The target is a plasmid stabilization protein from Bacteroidota, with this sequence: MEITVLWSDSAISDLQDIHDYYLAKASLKVANKIVTYIVDKSLLLSKNPRIGQTETLLKHKKEEIRYLVEGNYKIVYVIEGQIVFIATIFDCRQDPNKLAKKKI

The starting binder is a nanobody, numbered here sequentially along its chain: EVQLVESGGGVVQPGGSLRLSCAASGFTFELAIMSWVRQAPGKGPEWVSSIFFFGASTYYADSVKGRFTISRDNSKNTLYLQMNSLRPEDTALYYCARTVGADDGVYDKSSQGTLVTVSS

Folding the sequences together gives this model.
């Protein structure tokens, strides 16, 4: 019984923003590498959705919210039954209160 | 098992067009950056084009910009390369690849290749 991993439109947009940033600052090669590592990390969740840490900044929410870390990024996801929903890709170098205010 | 199977190669005159297809199976296609790579006789592999996750953005080598169009149909797990205004220097074995890091030699799976010959 496998977990289905789905990506929100917001998380897809975050990947594009990260890619655009590194494309401008480095190269296509670097940009592709960084976003591919993030996506590959998220695929671990199909086998074990609770491998990530509980996101304590979002504990007040009803949903079970966790994260994985890849490089400078949190992969923030919600577990609902047999579905893992990738909600946002958050740059850990930002003010953590920006994550607490995100609509998940 | 990851499989990539390409088709659509052939012989075409300069200025002509061809459309290559690459059928993918064994992985979550929409969550892969996909690329076309070509290898001319006696040359090393040359990156041609890449398409981002889900299909949002496309990237091209300078030598093919404006002539080639990469696309994907995620519902059919199929990658495409539309090649227009073909030139003799486009003659090569063309193959599709699943990209890790999108640079030369960082492809974890690739197809066998289909020959494109542009000749009078």
């Amino acid at each position: 019984m496998e977990i289905t991993v789905l990506w929100s439109d917001s998380a897809i947009s975050d990947l594009q923003d990260i890619h655009d940033y590194y494309l401008a600052k480095a190269s296509l090669k670097v940009a592709n590498k960084i976003v591919t590592y993030i996506v590959d990390k998220s695929l671990l969740l199909s086998k074990n959705p609770r491998i990530g840490q509980t996101e304590t900044l979002l504990k007040h929410k009803k949903e079970e919210i966790r994260y994985l870390v890849e490089g400078n990024y949190k992969i923030v996801y919600v577990i609902e039954g047999q579905i893992v929903f990738i909600a946002t890709i958050f740059d850990c170098r930002q003010d953590p209160n920006k994550l607490a205010k995100k609509k998940i | 098992e990851v499989q990539l199977v390409e088709s659509g190669g052939g012989v075409v005159q300069p200025g002509g067009s061809l459309r290559l297809s690459c059928a993918a199976s064994g992985f979550t296609f929409e969550l892969a950056i996909m690329s076309w790579v070509r290898q001319a006789p006696g040359k090393g592999p040359e990156w041609v084009s890449s398409i981002f996750f889900f299909g949002a953005s496309t990237y091209y080598a300078d030598s093919v910009k404006g002539r080639f169009t990469i696309s994907r149909d995620n519902s059919k797990n199929t990658l495409y390369l539309q090649m227009n205004s073909l030139r003799p220097e486009d003659t090569a074995l063309y193959y599709c690849a699943r990209t890790v890091g999108a640079d030369d030699g960082v492809y974890d799976k690739s197809s066998q290749g289909t020959l494109v010959t542009v000749s009078s």

Let's begin with the site. It was mostly helical, with a hydrophobic patch formed by the target's Ile12, Leu15, Val35 and Val39, joined by Trp7 from a strand. Around that patch lay the target's Gln16, His19, Leu28 and Asn32, along with Lys29 and Lys33.

From the nanobody's first binding loop, CDR1, Leu31 rested on target Trp7 and Val39, and Ile33 on target Asn32. CDR2 laid Phe52, Phe53 and Phe54 across the hydrophobic patch. The binder's Trp47 and Tyr59 both met target Leu28, and the tyrosine also hydrogen-bonded to target His19. All structures and outcomes here were computed rather than measured, with a model scoring each interface.

The first round changed binder Phe54 to Val and, in CDR3, Gly101 to Gln. The pair was far inferior to the start by the score. Phe54 had covered target Trp7 and Ile12, while Gly101 had only grazed the helix carrying target Asn32 and Lys33. The variant could not be placed reliably, so lost hydrophobic cover and crowding by glutamine were both just possibilities.

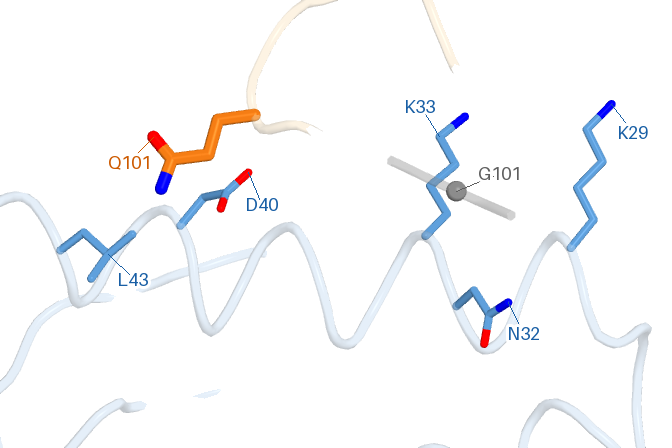
Gly101 to Gln, with the variant laid onto the earlier pose, shows the old residue in gray, the new in orange, and target Lys29, Asn32, Lys33, Asp40 and Leu43 in blue. Throughout, dashed lines are the polar contacts of just the one model drawn; some don't hold up in repeat predictions, and the text doesn't count them.

Next came Ala56 to Tyr in CDR2 and Tyr59 to Leu at its edge, which together were predicted to diminish binding. Ala56 had brushed target Gln16, and Tyr59 had held target His19 and Leu28. No dependable pose emerged, but a leucine side chain cannot replace tyrosine's hydrogen bond, and a ring at 56 may have lacked room.

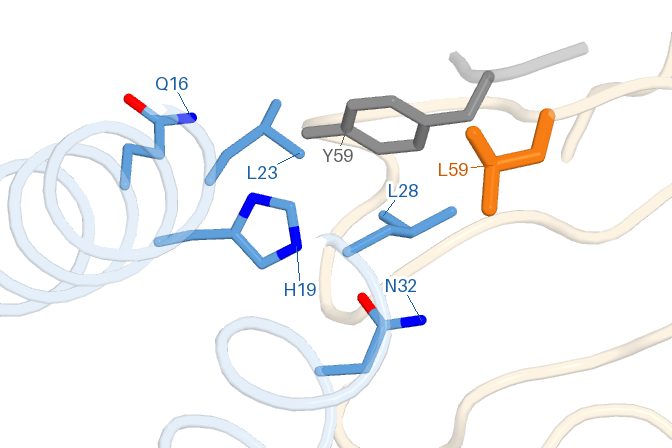
Tyr59 to Leu is shown with target Gln16, His19, Leu23, Leu28 and Asn32.

Round three made a single change in CDR1, Ile33 to Trp, and it was inferior by the score. Isoleucine had sat against target Asn32. With tryptophan the binder's position became uncertain, perhaps because the broad double ring did not fit so close to the helix.

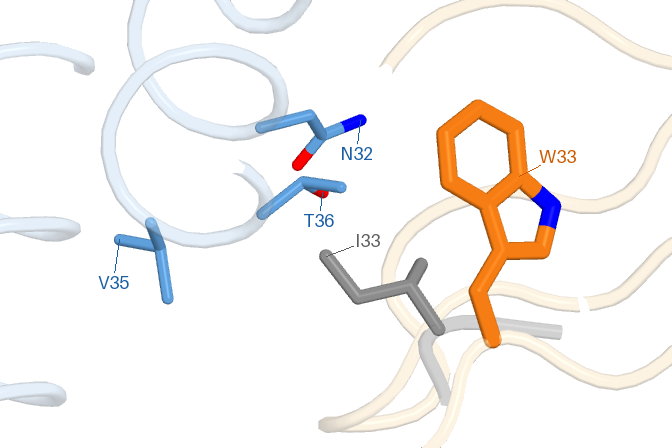
Ile33 to Trp appears beside target Asn32, Val35 and Thr36.

In round four, changing Asp103 to Tyr in CDR3 was predicted to diminish binding sharply. The aspartate had made no lasting contact with the target, and the variant had no trustworthy pose, so the contacts did not explain this result.

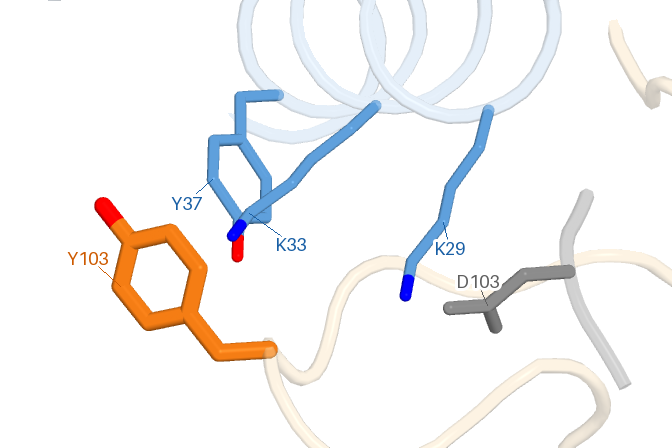
Asp103 to Tyr is laid onto the earlier pose, near target Lys29, Lys33 and Tyr37.

Staying in that loop, round five changed Gly101 to Ser and Asp103 to Ser. By the score it was far inferior, leaving the start as the running best. Neither original residue had much contact to lose, and again the placement was unresolved. Both replacements of Asp103 removed a negative charge near the target's lysines, which may have mattered, although here the change at 101 could also have been responsible.

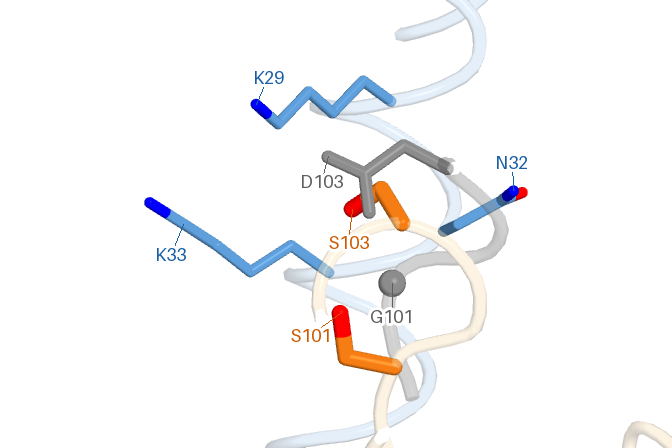
Gly101 to Ser and Asp103 to Ser are drawn with target Lys29, Asn32 and Lys33.

Round six changed Phe53 to Ile, the middle of CDR2's three phenylalanines. This was predicted to boost binding, and it became the running best. The ring had pressed on target Val35 and Val39, whereas isoleucine only skimmed target Leu15 and Val39. Notice, though, that binder Ile33 now reached target Val35. A smaller side chain at 53 plausibly let its neighbours settle closer.

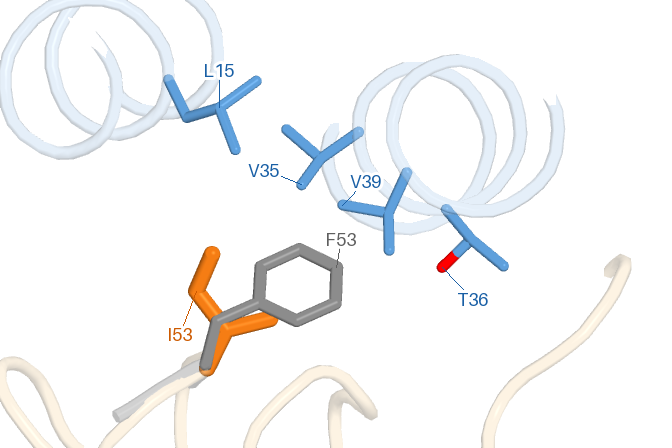
Phe53 to Ile is shown among target Leu15, Val35, Thr36 and Val39.

On that design, round seven changed Gly105 to Tyr and Val106 to Asp in CDR3. The result was superior by the score, and both were carried forward. Neither old residue had engaged the target steadily, nor did the new tyrosine. Asp106, however, lay against target Lys29 and formed salt bridges with it and with target Lys33. Charge pairing was the likely benefit, though the aspartate was never tested alone.

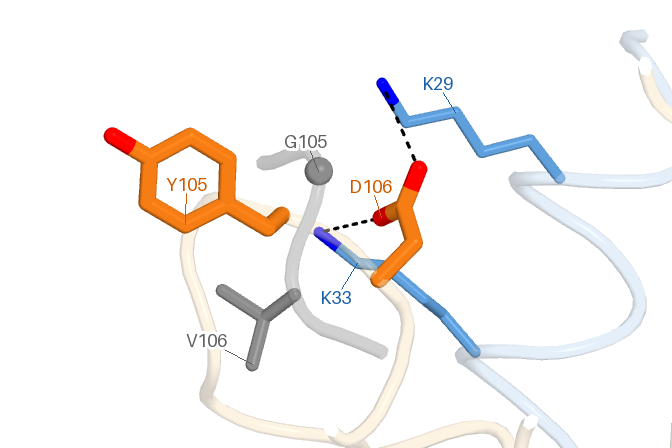
Val106 to Asp and Gly105 to Tyr appear with target Lys29 and Lys33, with the old binder laid onto the new pose.

What about Ala56 to Val, back in CDR2? In round eight it was far inferior to the running best by the score. Valine kept alanine's light touch on target Gln16 and added one on target Ile12. Across the interface, however, binder Asp106 lost its hold on target Lys29, and binder Gly101 lost a backbone hydrogen bond it had by then formed to target Tyr37. The branched side chain may have nudged the whole nanobody, loosening CDR3.

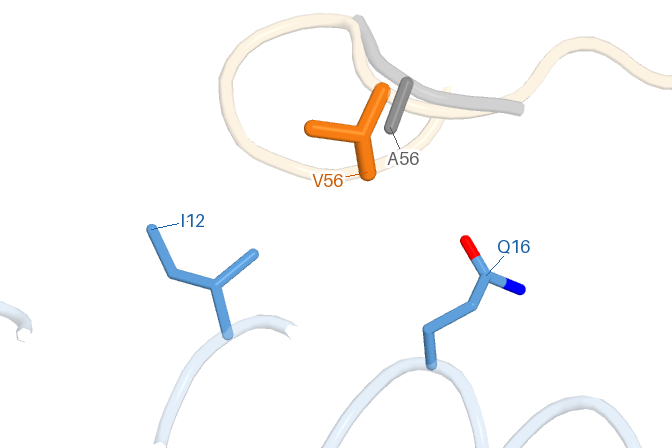
Ala56 to Val is drawn beside target Ile12 and Gln16.

Round nine paired Tyr59 to Leu with Gly101 to Phe, and predicted binding diminished. In the running best, Tyr59 hydrogen-bonded to target Gln16 and His19 and lay against target His19, Leu23 and Leu28. Leucine kept only the Leu23 contact. Phe101 found no steady partner, giving up the bond to target Tyr37, and binder Asp106 lost its salt bridges. Either change could have contributed.

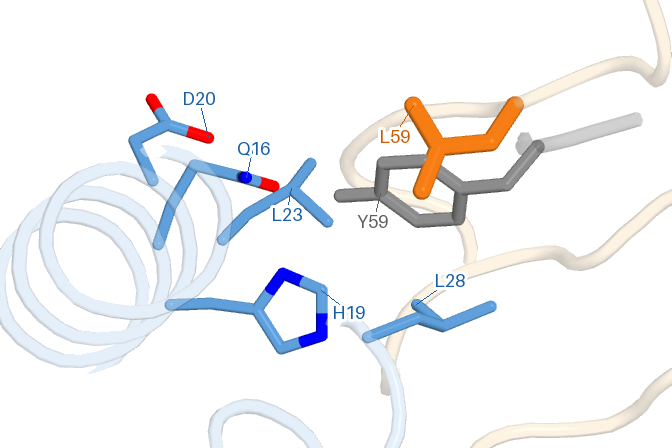
Tyr59 to Leu is seen with target Gln16, His19, Asp20, Leu23 and Leu28.

The tenth round changed Phe52 to Tyr and Ile53 to Trp, a combination far inferior by the score. Phe52 had nestled among target Leu15, Gln16, His19 and Val35. Tyrosine retained only His19, while Trp53 took over the others. The pose shifted, and although binder Arg98 gained a salt bridge to target Asp40, binder Ile33, Trp47 and Ser57 let go of target Val35, Leu28 and Gln16, respectively. The added bulk seemed to unseat the centre of the interface.

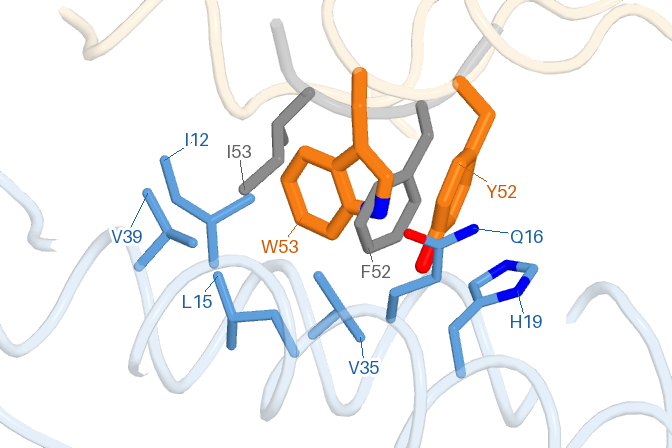
Phe52 to Tyr and Ile53 to Trp are shown with target Ile12, Leu15, Gln16, His19, Val35 and Val39.

Round eleven changed Ala56 to Gly and Gly101 to Ala. Together they were predicted to boost binding, and both joined the running best. Gly56 gave up the faint contact with target Gln16. Ala101 kept the backbone hydrogen bond to target Tyr37 and added packing against target Thr36 and Tyr37. One methyl group may have filled a gap while removing another eased a tight spot, but their shares could not be separated.

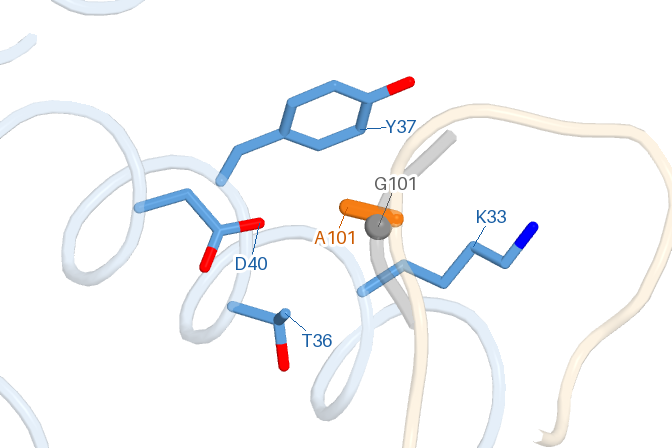
Gly101 to Ala appears with target Lys33, Thr36, Tyr37 and Asp40.

Then came Phe54 to Ile in CDR2, which left predicted binding about the same and was not kept. Isoleucine stayed on target Ile12 but lost the ring's contact with target Trp7. Apparently a sizeable aliphatic side chain could serve about as well as an aromatic one here.

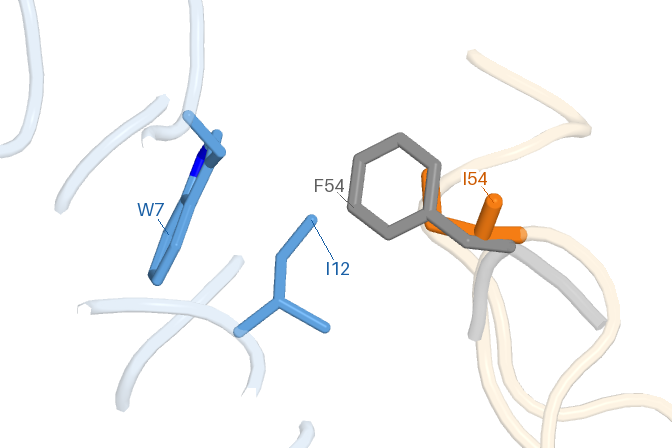
Phe54 to Ile is drawn next to target Trp7 and Ile12.

Round thirteen, Leu31 to Ile in CDR1, was roughly level by the score, so leucine stayed. The isomer held on to target Val39 and traded target Trp7 for Leu43, while binder Tyr105 gained a backbone hydrogen bond to target Lys33. It looked like an even exchange on a hydrophobic surface.

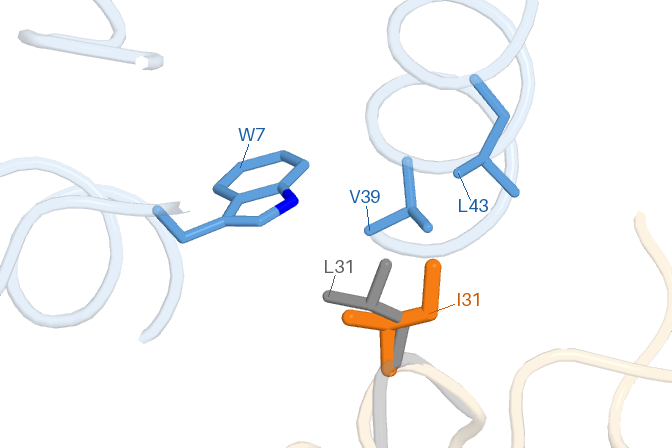
Leu31 to Ile is shown against target Trp7, Val39 and Leu43.

In round fourteen, Leu31 to Phe came with Tyr105 to Phe, and the variant was inferior by the score. Phe31 kept target Trp7 and Val39 and reached target Val5 and Leu43 as well. Position 105, without its hydroxyl, lost a slight contact with target Lys33. These contacts did not readily explain the decline, and they showed that touching more residues was no guarantee of a better prediction.

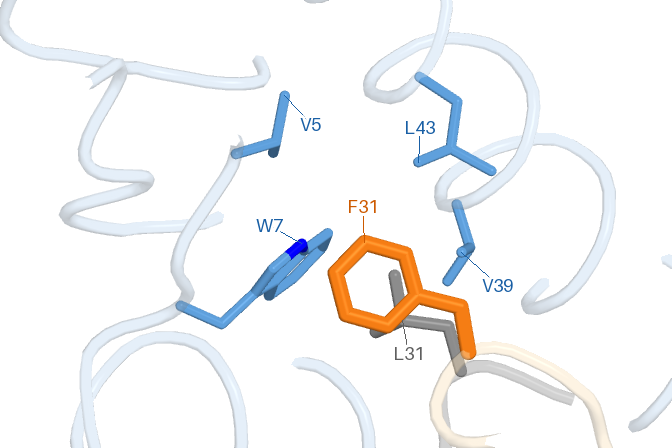
Leu31 to Phe appears among target Val5, Trp7, Val39 and Leu43.

Round fifteen changed binder Ile33 to Arg and Tyr59 to His, which was predicted to diminish binding greatly. Ile33 had fitted against target Asn32 and Val35, but arginine only grazed target Thr36. His59 kept none of tyrosine's contacts, and the nanobody adopted a different pose. A charge beside the hydrophobic patch and a shorter ring at 59 could each have undermined the old arrangement.

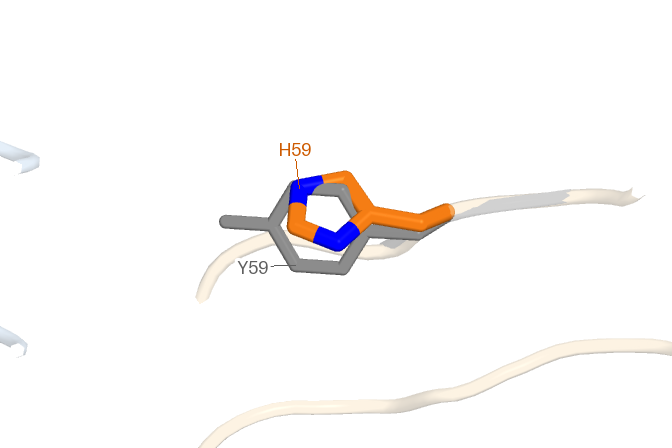
Tyr59 to His is shown with the old binder laid onto the new pose and no target residue near enough to draw.

Ile53 to Val and Tyr105 to Asn followed in round sixteen, with essentially no change by the score, and neither was retained. Valine, like isoleucine, lightly touched target Leu15, and it also brushed target Val35. Asn105 made a backbone hydrogen bond to target Lys33 and binder Leu31 reached target Leu43, but binder Ala101 lost its bond to target Tyr37. Gains and losses may have cancelled.

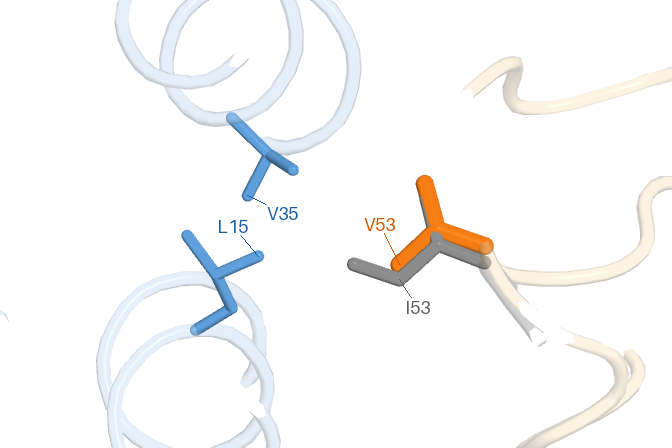
Ile53 to Val is seen beside target Leu15 and Val35.

Round seventeen changed Phe52 to Ser in CDR2 and Thr99 to Glu in CDR3. This variant was far inferior by the score. Phe52 had bridged target Leu15, Gln16, His19 and Val35, and Thr99 had leaned on target Asn32. With no reliable pose to inspect, we can only infer that serine left a hollow, that glutamate's length and charge fitted poorly, or both.

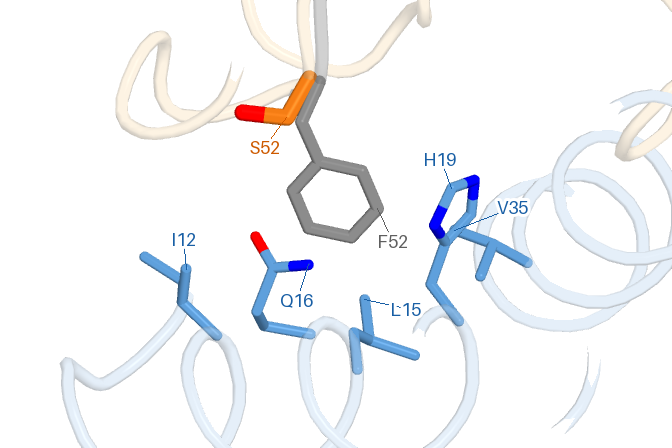
Phe52 to Ser is laid onto the earlier pose, with target Ile12, Leu15, Gln16, His19 and Val35.

The best design overall was therefore the one from round eleven, far superior to the start by the score and with a confidently modelled interface. It carried Phe53 to Ile, Ala56 to Gly, Gly101 to Ala, Gly105 to Tyr and Val106 to Asp.

Here is its sequence: EVQLVESGGGVVQPGGSLRLSCAASGFTFELAIMSWVRQAPGKGPEWVSSIFIFGGSTYYADSVKGRFTISRDNSKNTLYLQMNSLRPEDTALYYCARTVAADDYDYDKSSQGTLVTVSS

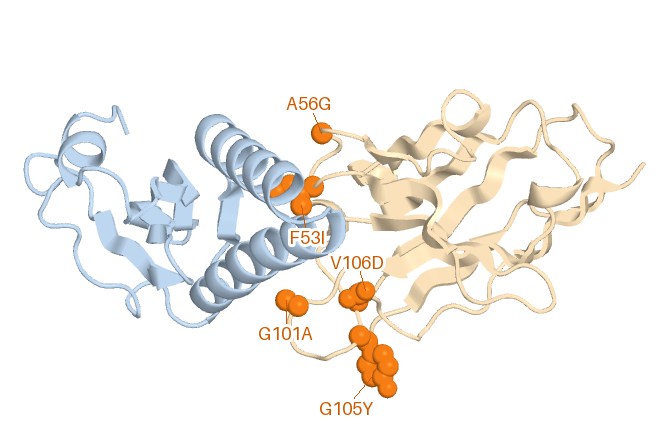
The whole final complex shows the target in pale blue and the binder in pale orange, with side chains that differ from the start as orange spheres.

So what did this target want from a binder? The predictions favored a hydrophobic centre, with binder Phe52 between the helices, Ile33 on target Asn32 and Val35, Trp47 on target Leu28, and Leu31 and Phe54 around target Trp7. Isoleucine was tolerated at binder positions 31 and 54, while 53 suited a modest branched side chain better than a ring. On one flank, the favored designs kept Tyr59, which combined packing with hydrogen bonds to target Gln16 and His19. On the other, they had a small Ala101 against target Thr36 and Tyr37, Asp103 making a backbone hydrogen bond to target Lys33, and Asp106 pairing with target Lys29.

The predictions argued against extra bulk at binder positions 33 and 56, and against replacing Asp103. Variants that gave up Phe52 or Tyr59, or put a large residue at 31 or 101, also fared worse, though always alongside a second change. Overall, they favored hydrophobic side chains sized to fit the patch, with acidic residues facing the target's lysines.